# Fitting an antibody Fv to a phage virion structural protein

The site on this target, a virion structural protein from an unclassified Caudoviricetes phage, poses a mixed chemical problem. A helix and neighbouring strands present a tryptophan and several valines among charged and polar side chains. A binder has to cover the nonpolar surface while compensating any polar group it takes out of water.

Target sequence: MSLAGAILISTTIVSGIYAGGSSETTTKMESIDSCWKAVGAIQDTTAANGTKVKVVRTQAGVVLEYEFDNKNIRREMSCVSM

Starting Fv: VH: QVQLQHSGGGLEQPGGSLRISCAASGFTFSNSFMSWVRQAPGKGLQWVSTIFPSGSSAHYADSVRGRFTVSRDTSKNMVYLQMNSLRVEDTALYYCVKEQYGFDFWGQGTLVTVSS VL: DIQMTQSPATLSVSPGETVTLSCRASQSVDEYVAWYRHKAGQAPMILVSGGGTLASGAPARFSGSGYGTEFTLTITSLQSEDFAVYYCLQFQQFPDTFGQGTKVEVK

Predicted structure:
């Protein structure tokens, strides 16, 4: 039985005084396990230096909400089996 | 179909340690959030801890942070709760929970009693 | 931390009645509230999942409503197994928190 790959889907939504926008990335991962480890690493990195990060569970995955550089950031992440 | 089988539990003294376990089947364990919820005698339900898929993140109630550690072993479909520095207030029926959109599937629970 | 306040604390009713239980969050939790029935000697049973959706396997007489801070669970035509304690849960933000429970008992 071969290991199934996964896709990390990440959507970042930025809002602020002069700028709003969104971007989406998809990243092929070797496994669902490695995908979730990447989500954890992003969560840890985002919270580095004392940034207060709100972690929301959703049916699709995890959402991080935080402020950075006077902007409100919402990063939605999910791991999808290939 | 979803099955959560408890093991461990029992009697300990204050300051002691105990590990309780939950064996999962009937769903894709590697992609599931798992939680521990407890109910002390005569009290309501209290969330204790949540562990993310692959153990990528863990969260704890303030009353247990620093004393309890949640972990999982994906190869064995197991969730664990290591309970150190036990207190009388930790006496409760401990439930293993598989999340879907809320605390959807519950095991039958295992009793932990902390007394002199 | 988000406080979940249930009302009433106790409700005395007869079989066949329709009742509504309330749950109030101290701040918005959007749609992330679930409801449980807990009968003595059994594990809690989910009735309504997040977004007010009737949980798989829950009886159709249960319905949930609410968004933000105010949530309700309605039980139409109470059955004998419905005399139990009911809990709401917010699971939007850690720490996840339950309400203190509403006991539904026979009049």
């Amino acid at each position: 039985m071969s290991l199934a790959g996964a896709i990390l889907i990440s959507t970042t939504i930025v809002s602020g005084i002069y700028a709003g926008g969104s971007s989406e990335t998809t990243t092929k991962m070797e496994s669902i396990d490695s995908c979730w480890k990447a989500v954890g690493a992003i969560q840890d990195t985002t919270a580095a230096n004392g940034t207060k990060v709100k972690v929301v569970r959703t049916q699709a995955g995890v959402v991080l909400e935080y402020e950075f550089d006077n902007k409100n950031i919402r990063r939605e992440m999910s791991c999808v089996s290939m | 179909q979803v099955q959560l089988q408890h093991s461990g539990g029992g009697l300990e003294q204050p300051g002691g340690s105990l590990r309780i376990s939950c064996a999962a089947s009937g769903f894709t364990f590697s992609n599931s959030f798992m939680s521990w919820v407890r109910q002390a005698p005569g009290k309501g339900l209290q969330w204790v801890s949540t562990i993310f898929p692959s153990g990528s993140s863990a969260h704890y109630a303030d009353s247990v942070r620093g004393r309890f550690t949640v972990s999982r072993d994906t190869s064995k479909n197991m969730v664990y709760l290591q309970m150190n520095s036990l207190r009388v207030e930790d006496t409760a029926l401990y439930y293993c929970v598989k999340e879907q959109y809320g605390f959807d599937f519950w095991g039958q629970g295992t009793l932990v009693t902390v007394s002199s | 931390d988000i406080q979940m306040t249930q009302s009433p604390a106790t409700l005395s009713v007869s079989p066949g009645e329709t009742v509504t239980l309330s749950c109030r969050a101290s701040q918005s939790v959007d749609e992330y509230v679930a409801w449980y029935r807990h009968k003595a000697g059994q594990a809690p049973m989910i009735l309504v999942s997040g977004g007010g959706t009737l949980a798989s396997g829950a009886p159709a007489r249960f319905s949930g409503s609410g968004y933000g801070t105010e949530f309700t669970l309605t039980i139409t035509s109470l059955q004998s197994e419905d005399f139990a304690v009911y809990y709401c849960l917010q699971f939007q933000q850690f720490p996840d928190t339950f309400g203190q429970g509403t006991k539904v008992e026979v009049k």

Every structure and binding verdict here comes from computation, not from experiment. Numbering is sequential along each chain and follows no antibody scheme. Binder residues carry VH or VL, and residues without a chain label belong to the target. Each round mutates the incumbent, the best design so far.

## Round 1: VH P53G

With VH P53G, interaction with the target is predicted to be strongly disfavoured. VH Pro53, in CDR-H2, rests against Trp36 on the target helix, whereas the glycine variant cannot be placed reliably. Proline restrains a backbone and glycine frees it, so the loop may lose its shape along with a nonpolar contact. The starting design remains the incumbent.

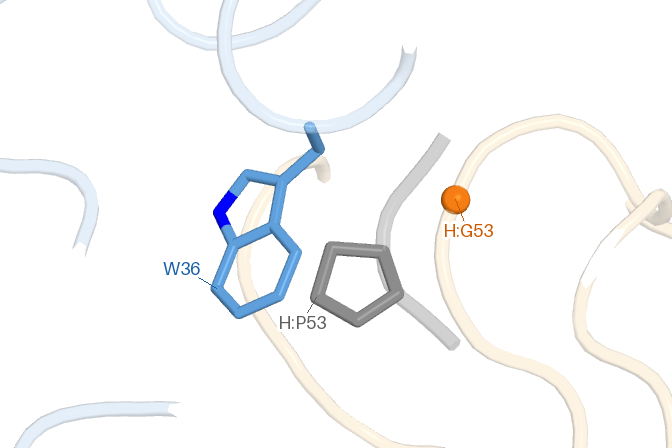
VH P53G laid onto the earlier pose beside target Trp36, with the old side chain gray, the new one orange and target residues blue. These views use one predicted model apiece and draw its polar contacts as dashes; only those that persist from model to model count as bonds in the text.

## Round 2: VL Q93D

VL Q93D is predicted to benefit binding relative to the incumbent. In CDR-L3, both the old glutamine and the new aspartate lie against Lys54. No salt bridge appears, but a negative charge near lysine plausibly helps. Elsewhere, VH Ser56 gains packing with Trp36 and VH Glu99 with Arg57, while VH Asn31 leaves Ile32. The mutation is carried forward.

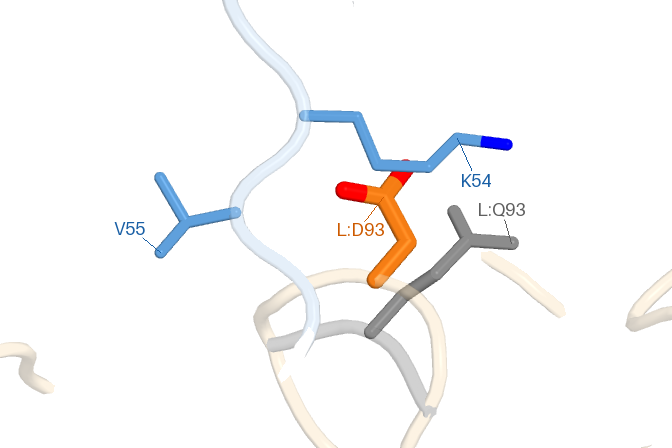
VL Q93D with target Lys54 and Val55.

## Round 3: VL D96S

VL D96S versus the incumbent: much weaker predicted binding. VL Asp96, in CDR-L3, forms a salt bridge with Arg57, which serine reduces to a hydrogen bond. A neutral hydroxyl probably compensates an enclosed arginine less well than a carboxylate does. The aspartate stays.

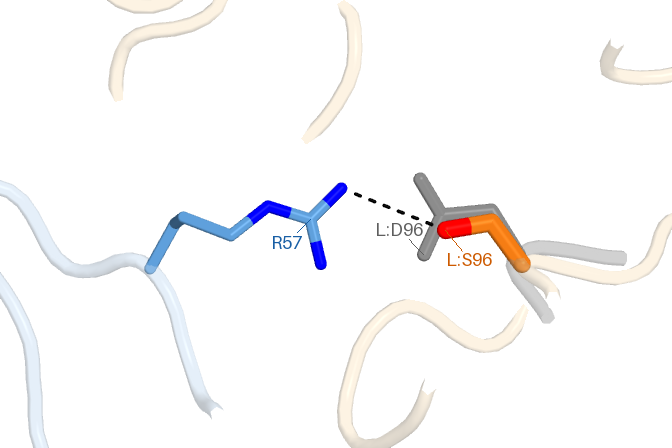
VL D96S with target Arg57.

## Round 4: VH T50W

Under the VH T50W variant, interaction is expected to be disfavoured. VH Thr50, in CDR-H2, only grazes Arg57, and tryptophan packs against it. However, VH Phe33 and VH Phe52 both lose that arginine, and the latter trades Val55 for Trp36 and Val39. The bulky ring seems to make its contact at its neighbours' expense and is not kept.

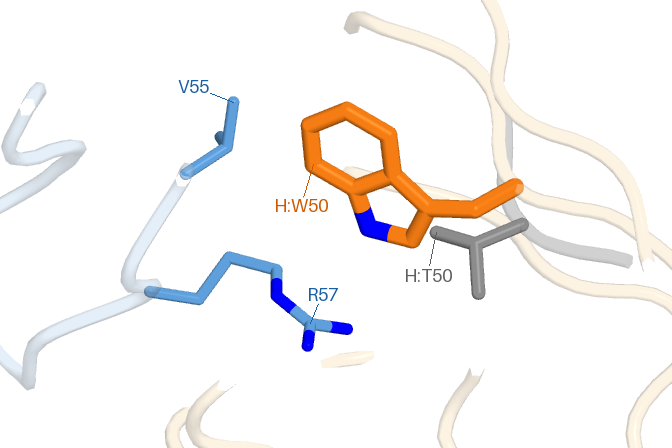
VH T50W with target Val55 and Arg57.

## Round 5: VH P53Q + VH S57R

VH P53Q + VH S57R is predicted to be highly detrimental to binding. In CDR-H2, the glutamine still meets Trp36. The arginine replaces serine's hydrogen bond to Gln43 with packing, bonds to the Gly40 backbone and forms a salt bridge with Asp44. Yet VH Phe33 loses Trp36, and VH Ser54 loses its hydrogen bond to Asp33. The new contacts may not repay the disruption, though neither mutation can be blamed alone. Both are dropped.

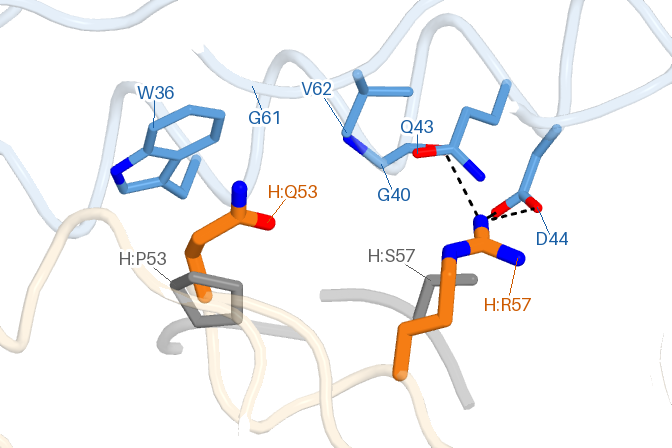
VH P53Q + VH S57R with target Trp36, Gly40, Gln43 and Asp44.

## Round 6: VH P53L

VH P53L versus the incumbent: weaker modelled binding. Unlike proline, leucine holds no lasting contact with Trp36 or any other target residue. VH Phe33 also loses Trp36, and VH Asn31 exchanges its hydrogen bond to that residue for packing. Together with the glycine and glutamine variants, this suggests that proline's geometry matters more than hydrophobicity alone. Proline stays.

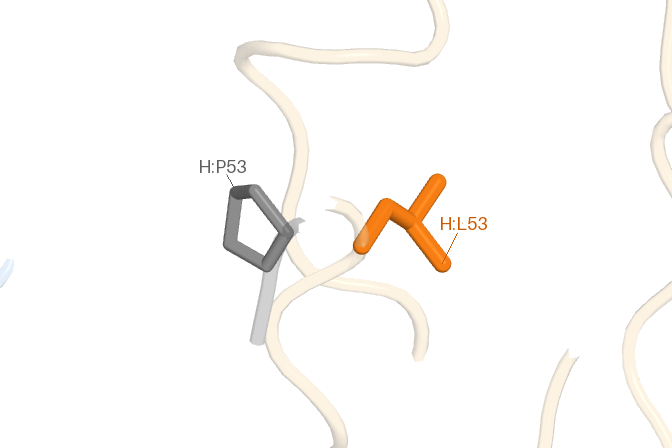
VH P53L, with the earlier binder laid onto the new pose.

## Round 7: VL Y32H

With VL Y32H, interaction is predicted to be disfavoured. VL Tyr32, in CDR-L1, covers Val56 and Thr58 on a target strand, whereas histidine merely brushes Val56 and Arg57. The smaller ring probably covers this surface less well, and the incumbent stands.

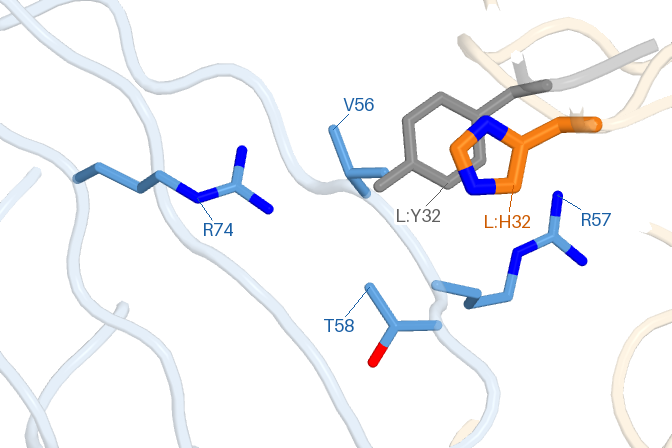
VL Y32H with target Val56, Arg57, Thr58 and Arg74.

## Round 8: VH P53L + VH Y101W

VH P53L + VH Y101W is expected to be detrimental to binding. In CDR-H3, tryptophan lies against Thr58 and Gln59 just as tyrosine does, while leucine again gives up proline's contact with Trp36. The outcome resembles that of VH P53L alone, so tryptophan offers no evident rescue. Neither mutation is kept.

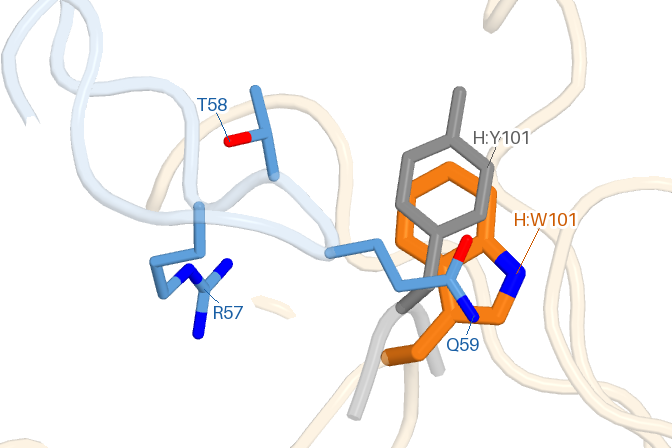
VH Y101W with target Arg57, Thr58 and Gln59.

## Round 9: VH F52Y + VL Y32K

VH F52Y + VL Y32K versus the incumbent: much weaker computed binding. VH Phe52, in CDR-H2, packs against Val55, Arg57 and Val62, but tyrosine instead hydrogen-bonds to Gln43. VL Lys32 keeps Val56, loses Thr58 and brings positive charge to an already basic region. Lost aromatic packing at either position could explain the result. The pair is discarded.

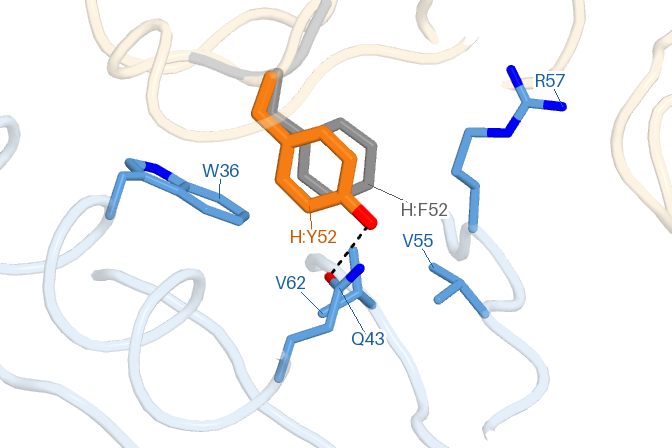
VH F52Y with target Trp36, Gln43, Val55, Arg57 and Val62.

## Round 10: VH E99M + VL D93H

Under VH E99M + VL D93H, interaction is predicted to be strongly disfavoured. In the incumbent, VH Glu99 of CDR-H3 forms a salt bridge with Arg57, and VL Asp93 sits against Lys54. The variant yields no dependable structure of the complex, so its contacts are unknown. Removing acids that face basic residues is a plausible cause, though their shares cannot be separated. Both acids stay.

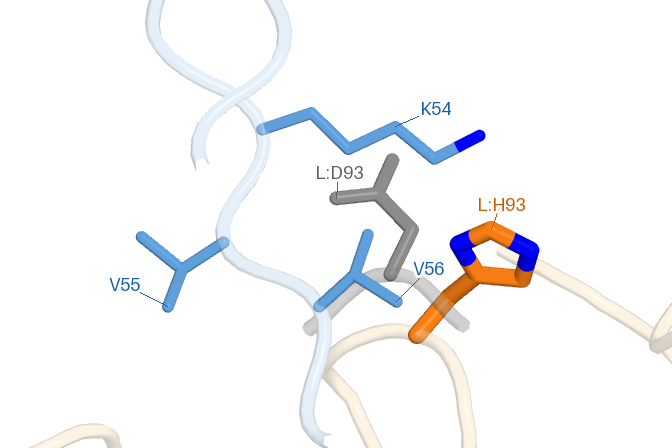
VL D93H with target Lys54, Val55 and Val56.

## Round 11: VH Y101S + VL F91D

VH Y101S + VL F91D is predicted to harm binding relative to the incumbent. Serine hardly reaches Gln59, whereas tyrosine covers both it and Thr58. In CDR-L3, VL Asp91 keeps phenylalanine's backbone hydrogen bond to Arg57 but adds no salt bridge. The pair appears to surrender aromatic bulk without a new charge partner in return, and it is dropped.

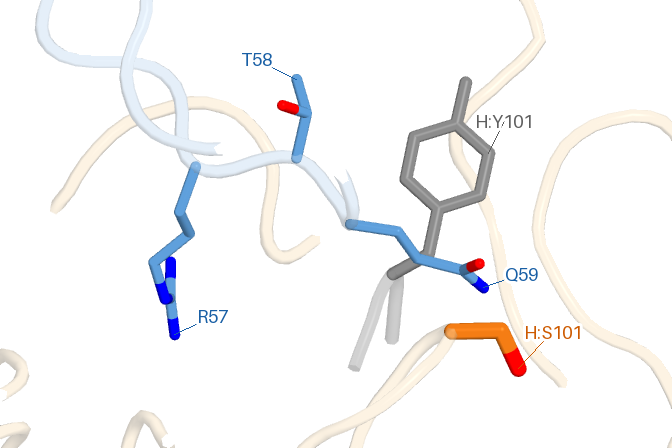
VH Y101S with target Arg57, Thr58 and Gln59.

## Round 12: VH S56D + VL F94Y

VH S56D + VL F94Y versus the incumbent: stronger predicted binding. In CDR-H2, VH Ser56 touches Trp36 and bonds to its backbone, while aspartate instead forms a salt bridge with Lys37. In CDR-L3, VL Tyr94 preserves phenylalanine's packing against Val55 and Arg57 and adds a hydrogen bond to the arginine. VH Thr50 also gains a hydrogen bond to Arg57, although VH Phe52 draws back from Val55 and Arg57. Either mutation or both may supply the benefit, and both are carried forward.

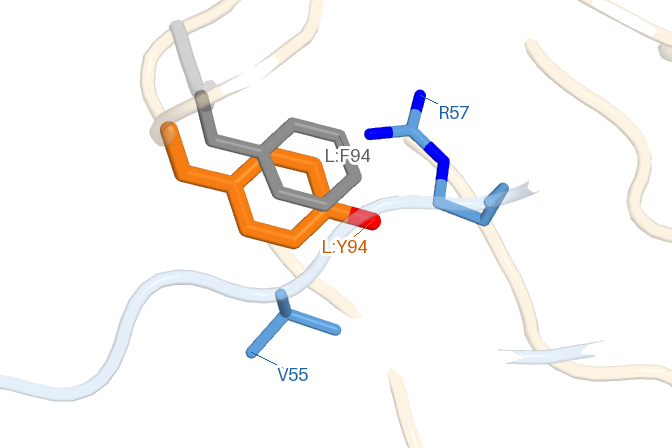
VL F94Y with target Val55 and Arg57.

## Round 13: VH F52V

With VH F52V, interaction is expected to be strongly disfavoured. VH Phe52 now only skims Trp36, Val39, Gly40, Gln43, Val55 and Val62, yet the valine variant has no trustworthy placement on the target. The ring may fill a space between helix and strands that a short, branched side chain cannot span. The incumbent stands.

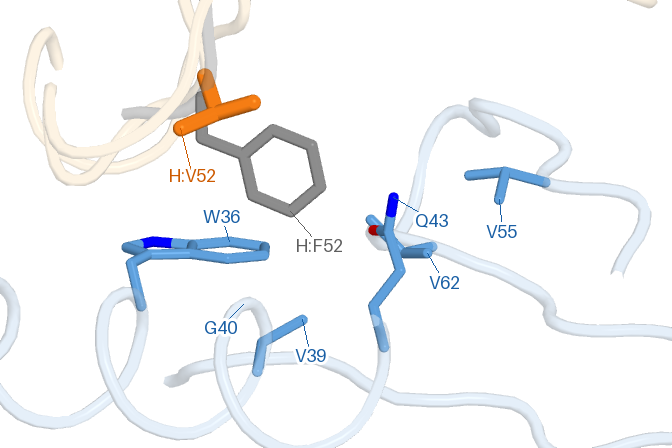
VH F52V with target Trp36, Val39, Gly40, Gln43, Val55 and Val62.

## Round 14: VH F52G

VH F52G is predicted to be highly detrimental to binding. Glycine removes the side chain that lightly touches helix and strands, and the modelled complex is again uncertain. As with valine, unfilled space is a reasonable inference, perhaps compounded by a looser loop. Phenylalanine stays.

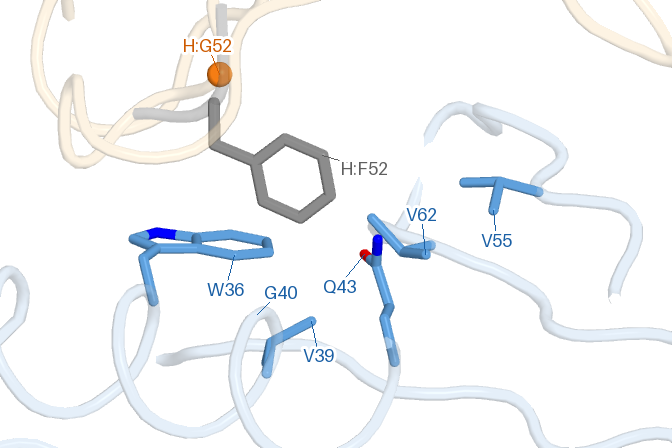
VH F52G with target Trp36, Val39, Gly40, Gln43, Val55 and Val62.

## Round 15: VH N31D

VH N31D versus the incumbent: much weaker modelled binding. VH Asn31, in CDR-H1, lies against Ile32 and Trp36 and hydrogen-bonds to the latter. Aspartate retains only Ile32, and hydrogen bonds from VH Thr50 to Arg57 and VL Gln92 to Glu65 also vanish. Although similar in shape, a carboxylate lacks the amide's hydrogen-bond donor and is harder to strip of water, which may suit this nonpolar patch poorly. The mutation is dropped.

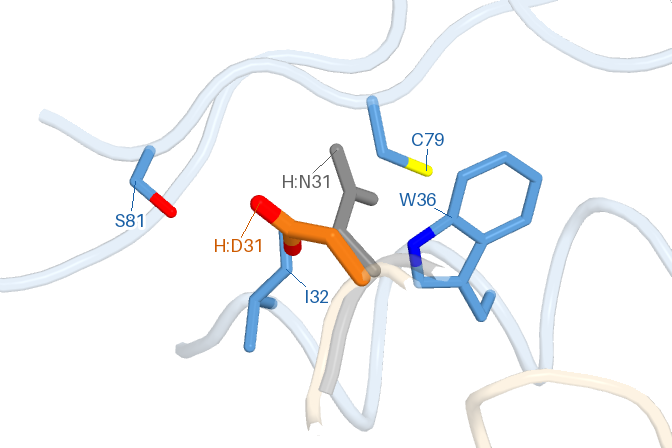
VH N31D with target Ile32, Trp36, Cys79 and Ser81.

## Round 16: VH F52K

Under the VH F52K variant, interaction is predicted to be strongly disfavoured. No reliable arrangement emerges to replace the light contacts of VH Phe52. Lysine has reach, but a flexible, charged chain is probably a poor substitute for a flat ring among Trp36 and the target's valines. The incumbent stands.

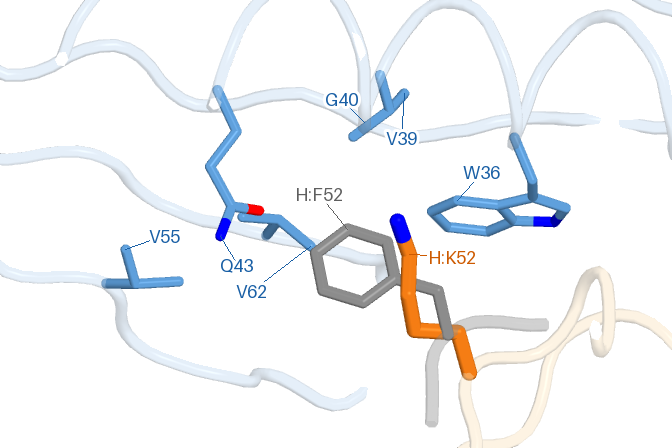
VH F52K with target Trp36, Val39, Gly40, Gln43, Val55 and Val62.

## The resulting design

The best design overall is VH S56D + VL Q93D + VL F94Y, from round 12. It is predicted to bind far better than the starting Fv, and its interface is modelled with confidence.

Final Fv: VH: QVQLQHSGGGLEQPGGSLRISCAASGFTFSNSFMSWVRQAPGKGLQWVSTIFPSGDSAHYADSVRGRFTVSRDTSKNMVYLQMNSLRVEDTALYYCVKEQYGFDFWGQGTLVTVSS VL: DIQMTQSPATLSVSPGETVTLSCRASQSVDEYVAWYRHKAGQAPMILVSGGGTLASGAPARFSGSGYGTEFTLTITSLQSEDFAVYYCLQFQDYPDTFGQGTKVEVK

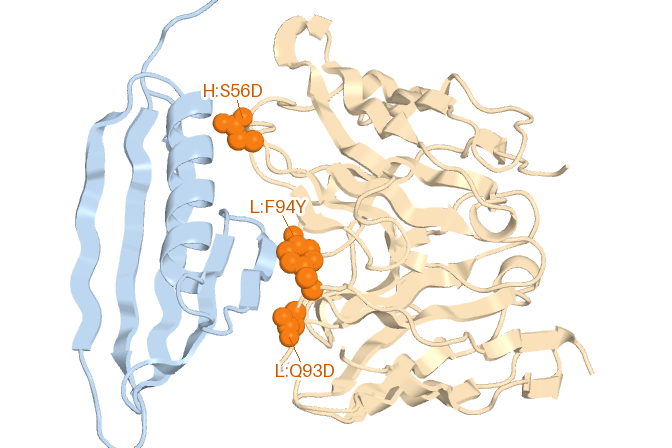
The whole final complex, with the target pale blue, the binder pale orange and side chains that differ from the start as orange spheres.

## What this target wants from a binder

The predictions favour acids facing the target's basic residues. Arg57 is central, taking salt bridges from VH Glu99 and VL Asp96 and hydrogen bonds from VH Thr50 and VL Tyr94. VL Asp93 lies against Lys54 and pairs with Lys52 in the final model. VH Asp56 pairs with Lys37, though its benefit is seen only together with VL Tyr94.

Around Trp36, they favour a neutral amide at VH 31 and proline at VH 53, alongside the ring of VH Phe33. They also favour phenylalanine at VH 52, even when its contacts look slight. Along the strand, aromatic cover is preferred at VL 32 and, less certainly, at VH 101.

The changes to avoid, by these predictions, are neutralising the acids around Arg57, crowding it with bulk at VH 50, replacing VH Pro53, placing an acid at VH 31, and shrinking or charging VH Phe52. Weigh each new contact against what its neighbours lose.